# Substitutions in a minibinder against a bacterial RNA polymerase sigma-70 domain-containing protein

Target sequence: MQSFPKPLSAKEEKECIARCRAGDLEARNCLIEKNLRLVAYIAKKYNMGDKDMDDLISIGTIGLIKGIDTFDDTKNIRLATYAARCIDKSRQRFGSIAADNYPNLV

Starting binder sequence: SIFAEFSKEFNELLAEFGKSKDEEERRKILKKMFKVFKKSVKELFKRGDDDDDDDDDDDEMIRILIKFAQILFVALDEFERAEKRRKR

Co-folded model of the target and the binder:
Amino acid sequence: MQSFPKPLSAKEEKECIARCRAGDLEARNCLIEKNLRLVAYIAKKYNMGDKDMDDLISIGTIGLIKGIDTFDDTKNIRLATYAARCIDKSRQRFGSIAADNYPNLV
Amino acid sequence: SIFAEFSKEFNELLAEFGKSKDEEERRKILKKMFKVFKKSVKELFKRGDDDDDDDDDDDEMIRILIKFAQILFVALDEFERAEKRRKR
Repeated sequence: MQSFPKPLSAKEEKECIARCRAGDLEARNCLIEKNLRLVAYIAKKYNMGDKDMDDLISIGTIGLIKGIDTFDDTKNIRLATYAARCIDKSRQRFGSIAADNYPNLV
Repeated sequence: SIFAEFSKEFNELLAEFGKSKDEEERRKILKKMFKVFKKSVKELFKRGDDDDDDDDDDDEMIRILIKFAQILFVALDEFERAEKRRKR
């Protein structure tokens, strides 16, 4: 049972996000903690053996936190679905910096 | 604690990043900041596997990680913009 689908219902998630936006730090920490395991899961899923897993997790964590801050819960989409897109965009855009390939891109 | 050490190191690097005018130096500082962030994330996952008795420590660590992530995102976005100019 290492899957991410069990922590919160969609209704519970929406309520937790509303508390987070109102400044409830426990709700924000809870959202981040539950989705950190999602970051690790997605990093492992997309790691084809060539990349440092710590790099992928770290870049994914940056994307996750930005995603939680920008998530629009009025669009009837689960946070995990949106977060997965943010994690993947962060990986694609910034993966070379995390892998020390940044000088090659400049 | 180890997270206090990470926070101190990150804040010192952030100050250097803000004072630097040379793009190559800013790039090097950003890589160092990212390495500190990686250590912090690794420690968060390590503590989450062992025990939950120290909830206050976890809350402080997550607050530090959020601060680091927001700053790193802005810096990464700046470097992405520079790459877009090279494509044109």

All structures and binding outcomes here are computed estimates, and none has been tested by experiment.

## Candidate 1

Is I66E/A69I/E80L predicted to bind better or worse than the starting binder, the first incumbent?

Prediction: Far worse. In the incumbent's helix 3, I66 rests against target R28, I32 and I65, A69 against target I62 and I65, and E80 forms a salt bridge with target R93. The candidate cannot be placed reliably, so its contacts are unknown. Charge and extra bulk on a largely nonpolar patch, and the loss of an acid beside R93, are all plausible costs.

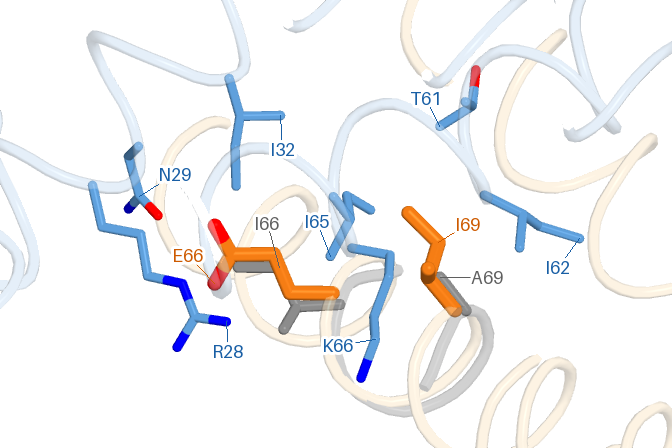
I66E and A69I laid onto the earlier design's pose near target R28, I32, I62 and I65, with old side chains gray, new ones orange and target residues blue. Here and below, any dashes link polar atoms that lie close in one sampled model; only those that persist from model to model count as bonds in the text.

## Candidate 2

Does the G48R/F79Y candidate bind more tightly or more loosely than the incumbent in the model?

Prediction: More tightly. G48 in helix 2 has no lasting contact, whereas arginine reaches target E33 and forms a salt bridge. In helix 3, F79 lies against target Y102, and its replacement against target I97. Either change could account for the gain. This candidate becomes the incumbent.

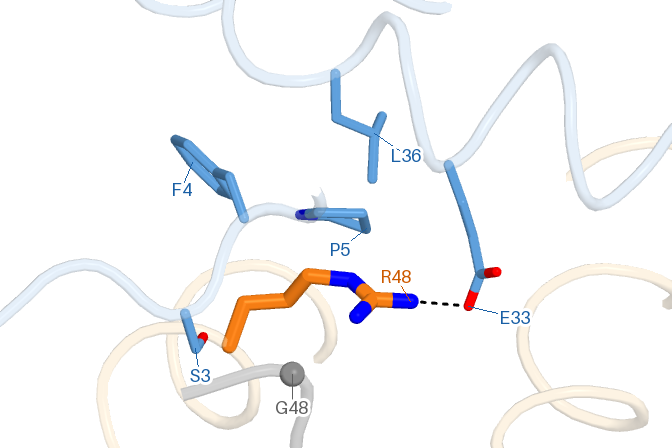
G48R with target S3, E33 and L36.

## Candidate 3

Is L76R/D77K/E83K expected to bind more tightly than the incumbent?

Prediction: No, binding is much weaker. In helix 3, arginine keeps L76's contacts with target F94 and I97 but brings positive charge close to target R93. D77K removes a salt bridge to R93, and binder E80 loses its own. Position 83 stays clear of the target. Repulsion around R93 is a likely cause.

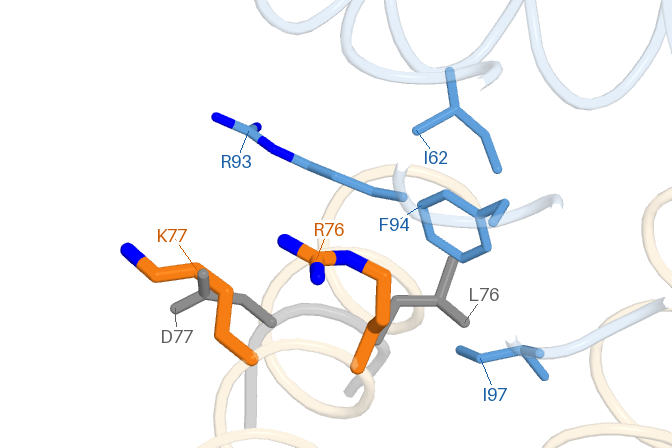
L76R and D77K with target R93, F94 and I97.

## Candidate 4

Is K38S/R48Y/F73D likely to reinforce the modelled interaction?

Prediction: No, it likely undermines it. In helix 2, S38 hydrogen-bonds to target S58 in place of lysine's salt bridge to target D55, and Y48 trades the salt bridge with target E33 for a hydrogen bond. In helix 3, D73 pairs with target K66 and R93 but gives up phenylalanine's contacts with target I62 and F94. The new polar bonds may not repay that lost hydrophobic contact.

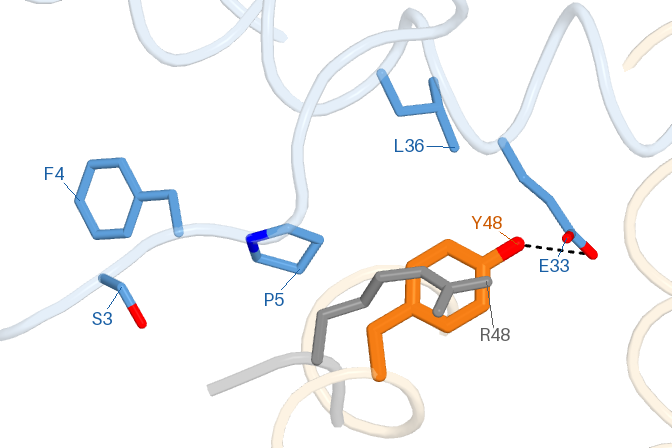
R48Y with target S3, E33 and L36.

## Candidate 5

Does K42R/L72F at least match the incumbent's predicted binding?

Prediction: No, it falls far short. R42 in helix 2 preserves lysine's salt bridge with target D54. F72 in helix 3 keeps leucine's contact with target I62 and adds target F94. However, binder F34 loses target A98 and binder L76 loses target I97. The larger side chains may disturb the fit, though these contacts hardly explain so large a drop.

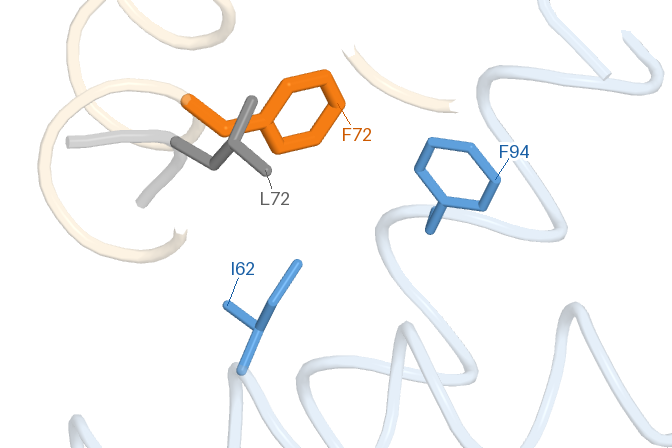
L72F with target I62 and F94.

## Candidate 6

What happens to computed binding with R27N/Q70F/F73N?

Prediction: It gets weaker. N27 in helix 2 stays against target Y102 and adds a backbone hydrogen bond. In helix 3, Q70F removes a hydrogen bond to target D69, and N73 keeps target K66 while losing target I62 and F94. As in candidate 4, a small polar residue seems a poor replacement for the ring at 73.

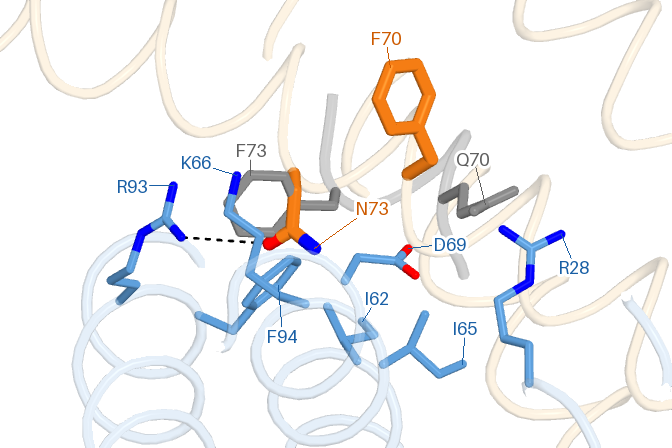
F73N and Q70F with target I62, K66, D69 and F94.

## Candidate 7

Does R48Q/I66K/E83F leave predicted binding better or worse than the incumbent's?

Prediction: Far worse. Q48 in helix 2 only grazes target E33, its former salt-bridge partner. In helix 3, K66 abandons isoleucine's contacts with target N29, I32 and I65 and sits near the positive target R28. Position 83 makes no lasting contact either way. Together with candidate 1, this suggests that position 66 suits neither charge.

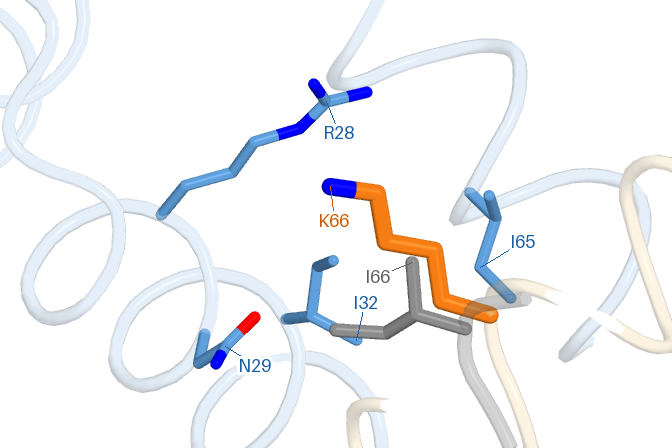
I66K with target R28, N29, I32 and I65.

## Candidate 8

Should L76E/R88Q be expected to bind more tightly or more loosely than the incumbent?

Prediction: More loosely. E76 in helix 3 gains a salt bridge to target R93 and keeps target F94, but loses target I97. Meanwhile binder E80 loses its bridge to R93, and binder L72 and F73 lose target I62. Terminal residue 88 stays clear of the target. The new acid apparently just replaces an existing partner of R93, at the expense of nonpolar contact.

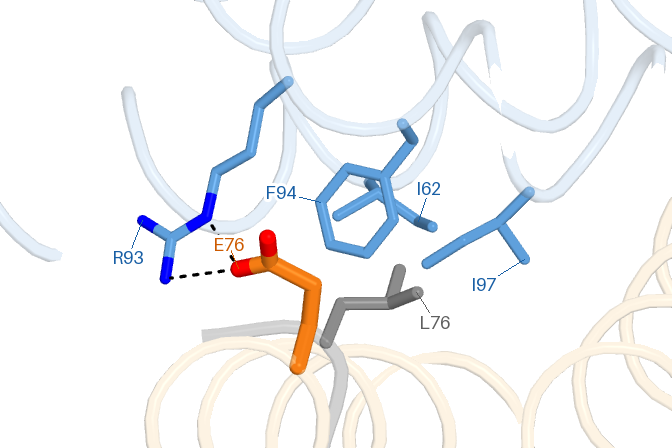
L76E with target R93, F94 and I97.

## Candidate 9

Does F34T/F45E/Q70Y bind more tightly than the incumbent in the model?

Prediction: No, binding is much weaker, and no dependable binding arrangement emerges. In the incumbent's helix 2, F34 covers target S58, I59, I62 and A98, and F45 covers target L36, A40 and I57. Q70 in helix 3 hydrogen-bonds to target D69. Putting an acid on F45's nonpolar patch is a plausible cost, but the effects cannot be separated.

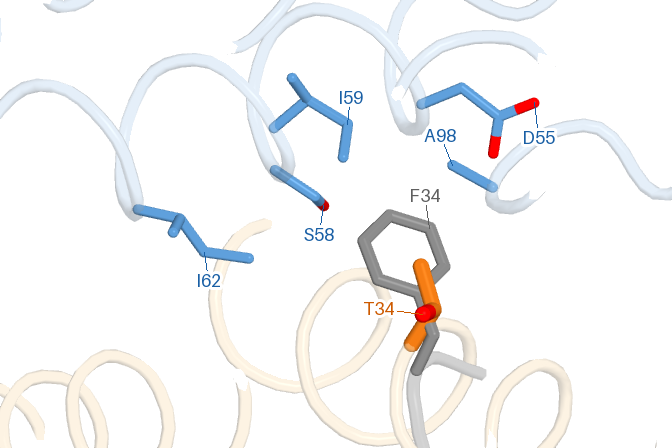
F34T laid onto the earlier design's pose near target S58, I59, I62 and A98.

## Candidate 10

Is the computed interaction likely to be reinforced by K38D/R48P/D59L?

Prediction: No, it is likely badly undermined, and the candidate's position on the target is uncertain. In the incumbent, K38 and R48 of helix 2 pair with target D55 and E33, while D59 of helix 3 just brushes target N29. Aspartate at 38 could be repelled by target D54 and D55, and proline could disrupt the helix.

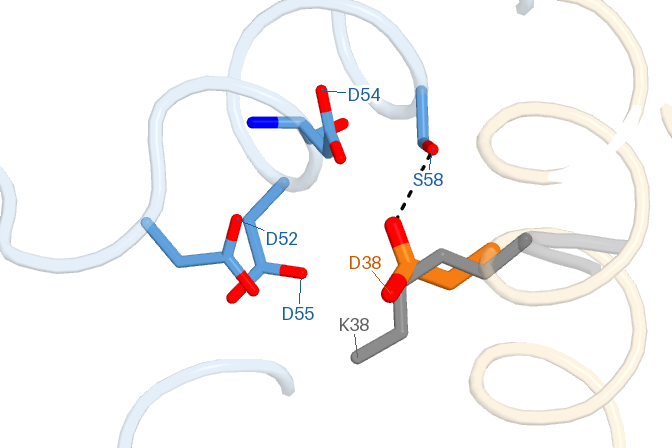
K38D with target D52, D54, D55 and S58.

## Candidate 11

Is D77Y/E83V predicted to bind at least as well as the incumbent?

Prediction: No, it falls far short. In helix 3, Y77 makes only glancing contact with target R93 and F94, replacing aspartate's salt bridge to R93. Position 83 remains away from the target. Binder L72 and L76 also lose target I62 and I97, respectively, so the acid may help seat this helix.

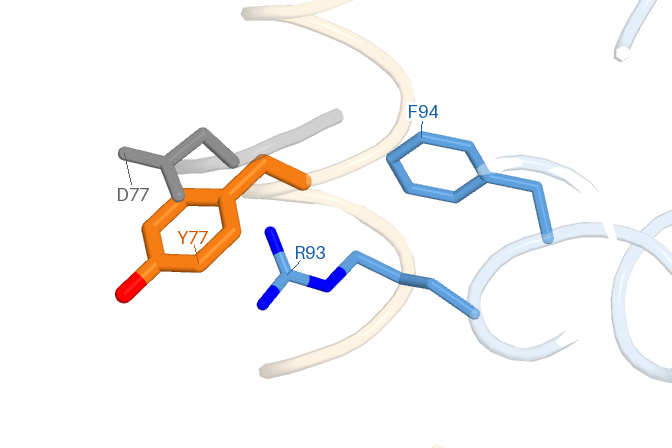
D77Y with target R93 and F94.

## Candidate 12

What does L65I/L72A do to modelled binding?

Prediction: It gets much weaker. In helix 3, both leucine and isoleucine at 65 only skim target T61 and I65. A72 scarcely reaches target I62, which leucine lies against. Binder F34 also loses I62, and binder A69 loses target I65, although new contacts appear elsewhere. Shortening residue 72 may loosen the packing around I62.

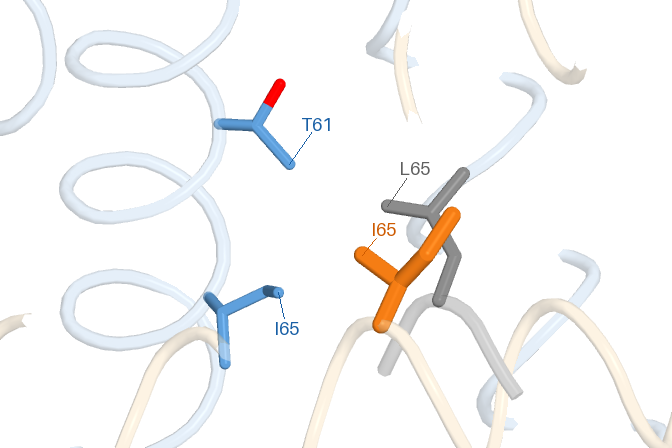
L65I with target T61 and I65.

## Candidate 13

Is K42E/D58E expected to leave binding better or worse than the incumbent's?

Prediction: Far worse, with no trustworthy placement on the target. In the incumbent, K42 of helix 2 forms a salt bridge with target D54, while D58 of helix 3 has no regular partner. Reversing the charge opposite D54 is the likelier cause, since D58E merely lengthens an acid.

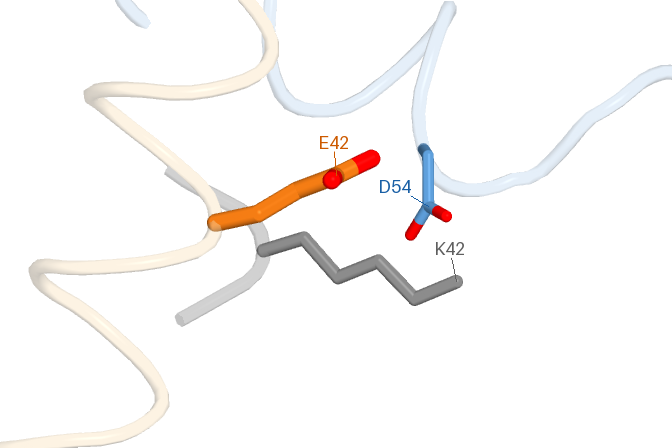
K42E with target D54.

## Candidate 14

Is D49V/D77W modelled to bind more tightly or more loosely than the incumbent?

Prediction: More loosely. Position 49 in helix 2 has no persistent contact before or after. W77 in helix 3 gives up the salt bridge and only brushes target R93 and F94. As in candidate 11, an aromatic ring seems unable to replace the acid.

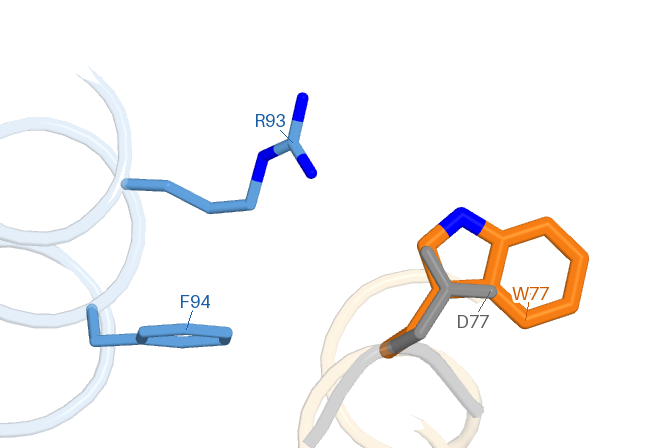
D77W with target R93 and F94.

## Candidate 15

Is R48A/R63L/K87R predicted to bind more tightly than the incumbent?

Prediction: No, binding is essentially unchanged. A48 in helix 2 loses the salt bridge with target E33 and just grazes target R37. Positions 63 and 87 in helix 3 stay clear of the target. The bridge therefore looks dispensable, a reason not to credit candidate 2's gain to G48R alone. The incumbent stays.

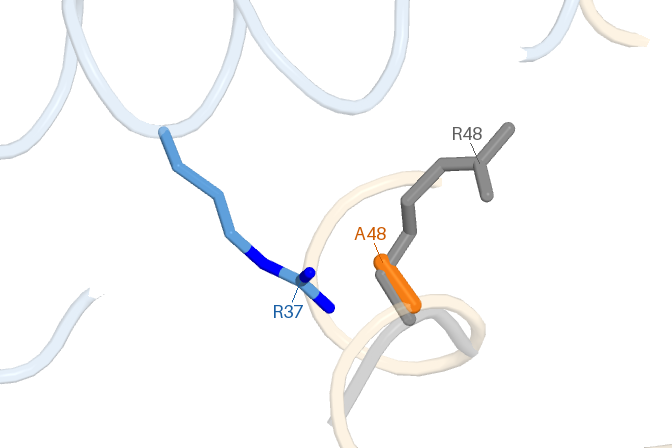
R48A with target R37, the old binder laid onto the new pose.

## Candidate 16

Is F34R/F37H/K38A likely to reinforce the computed interaction?

Prediction: Yes, it likely does. All these substitutions lie in helix 2, and the binder shifts on the target. R34 keeps phenylalanine's contacts with target S58, I59 and A98, loses target I62, and takes over K38's salt bridge to target D55. H37 also loses I62, but stays against target T61 and hydrogen-bonds to S58. A38 fits against target D54 and I57, and binder K31 gains a bridge to D55.

The set may better match this acidic and polar stretch of the target, though no single substitution can be credited. This candidate becomes the incumbent.

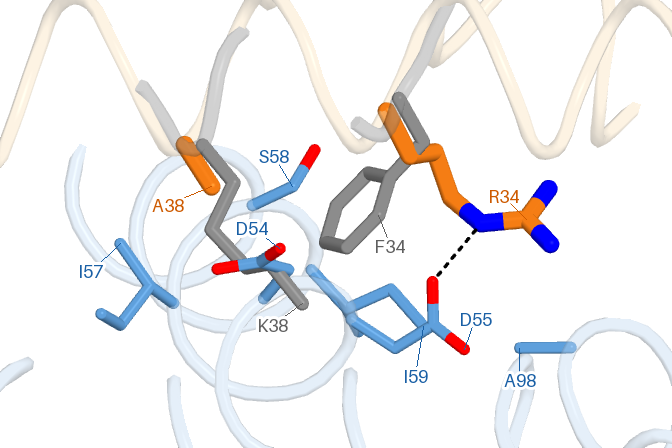
F34R and K38A with target D54, D55, I57 and S58, the old binder laid onto the new pose.

## Candidate 17

Does L65S/I66L at least equal the incumbent's predicted binding?

Prediction: No, it falls short. In helix 3, L65 now lies against target L36, a contact serine loses. L66 keeps target I32 and I65 but loses target N29, and binder A69 loses target I62. Polarity at 65 or the altered branching at 66 may spoil the fit.

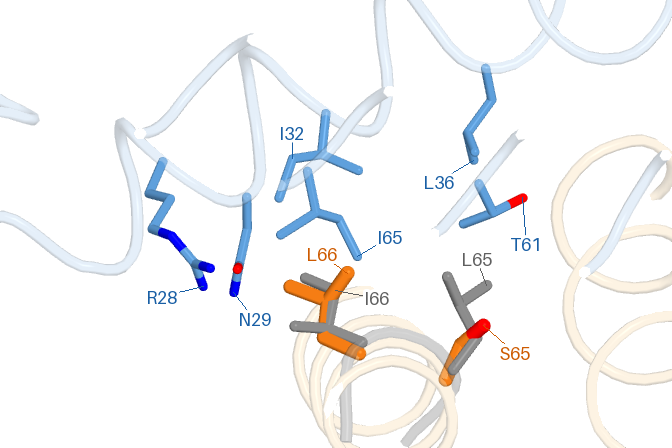
I66L and L65S with target N29, I32, L36 and I65.

## Candidate 18

What happens to computed binding with A38R/R48E/D52Y?

Prediction: It gets much weaker. In helix 2, R38 gains a salt bridge to target D55 but loses alanine's contact with target I57. Binder K31 loses its own bridge to D55, and binder R34 loses target S58. E48 no longer pairs with target E33, and loop residue 52 stays clear. Crowding at 38 in the shifted arrangement, or an acid near E33, could be responsible.

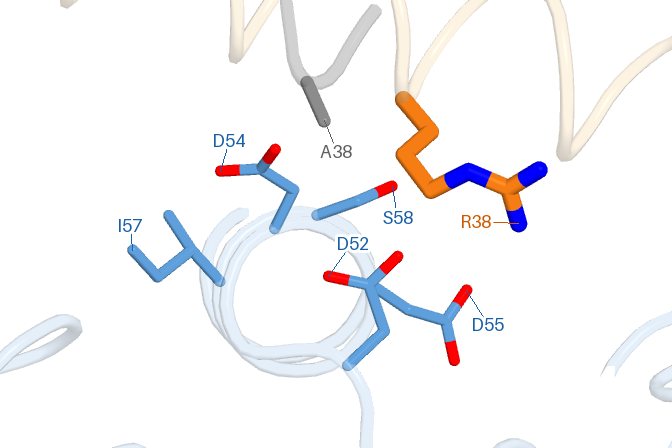
A38R with target D54, D55, I57 and S58.

## Candidate 19

Does L65V/Q70E/E83K leave predicted binding better or worse than the incumbent's?

Prediction: Better. In helix 3, Q70 only grazes target R28, whereas glutamate forms a salt bridge with it. V65 gives up target L36 and lightly touches target T61, and K83 loses glutamate's faint contact with target I97. The new bridge is the most evident explanation, though it is not tested alone. This candidate becomes the incumbent.

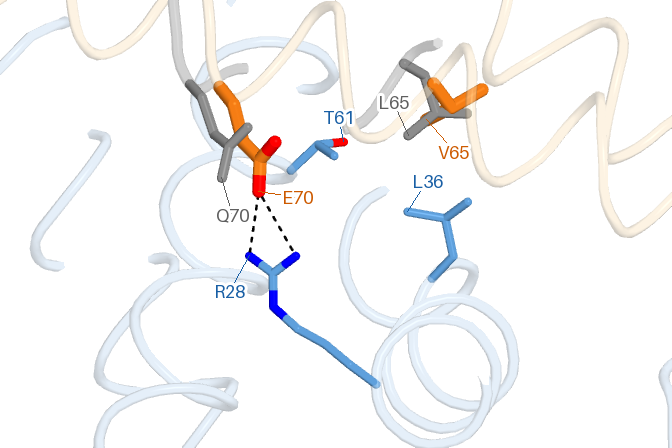
L65V and Q70E with target R28, L36 and T61.

## The best design and what the target wants

Candidate 19 is the best overall, carrying G48R/F79Y, F34R/F37H/K38A and L65V/Q70E/E83K. It is predicted to bind far better than the starting binder, and its interface is modelled with confidence.

Final binder sequence: SIFAEFSKEFNELLAEFGKSKDEEERRKILKKMRKVHAKSVKELFKRRDDDDDDDDDDDEMIRIVIKFAEILFVALDEYERAKKRRKR

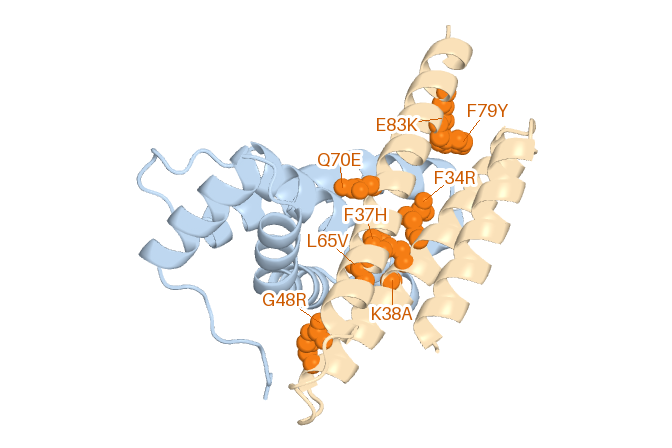
The final complex, with the target pale blue, the binder pale orange and side chains that differ from the start as orange spheres.

Substitutions come in groups, so preferences at single positions are inferences. The predictions favor a hydrophobic center: binder V41 and F45 around target L36, I66 against target I32 and I65, a small A69 and an aromatic F73 against target I62, and L76 on target F94. Binder Y79 extends this surface to target I97. Leucine is favored at 72, where candidates with larger and smaller residues both fare poorly.

Around that center, the predictions favor complementary polar groups. On helix 2, K31 and R34 pair with target D55, K42 pairs with target D54, and H37 hydrogen-bonds to target S58, with a small alanine at 38. On helix 3, E70 pairs with target R28, and D77 and E80 with target R93. The bridge from binder R48 to target E33 appears optional.

The predictions disfavor charge at binder positions 45, 66 and 76, small polar residues at 73, acids at 38 or 42, and replacing the acid at 77. They also argue against adding a salt bridge that sacrifices hydrophobic contact or merely displaces an existing bridge.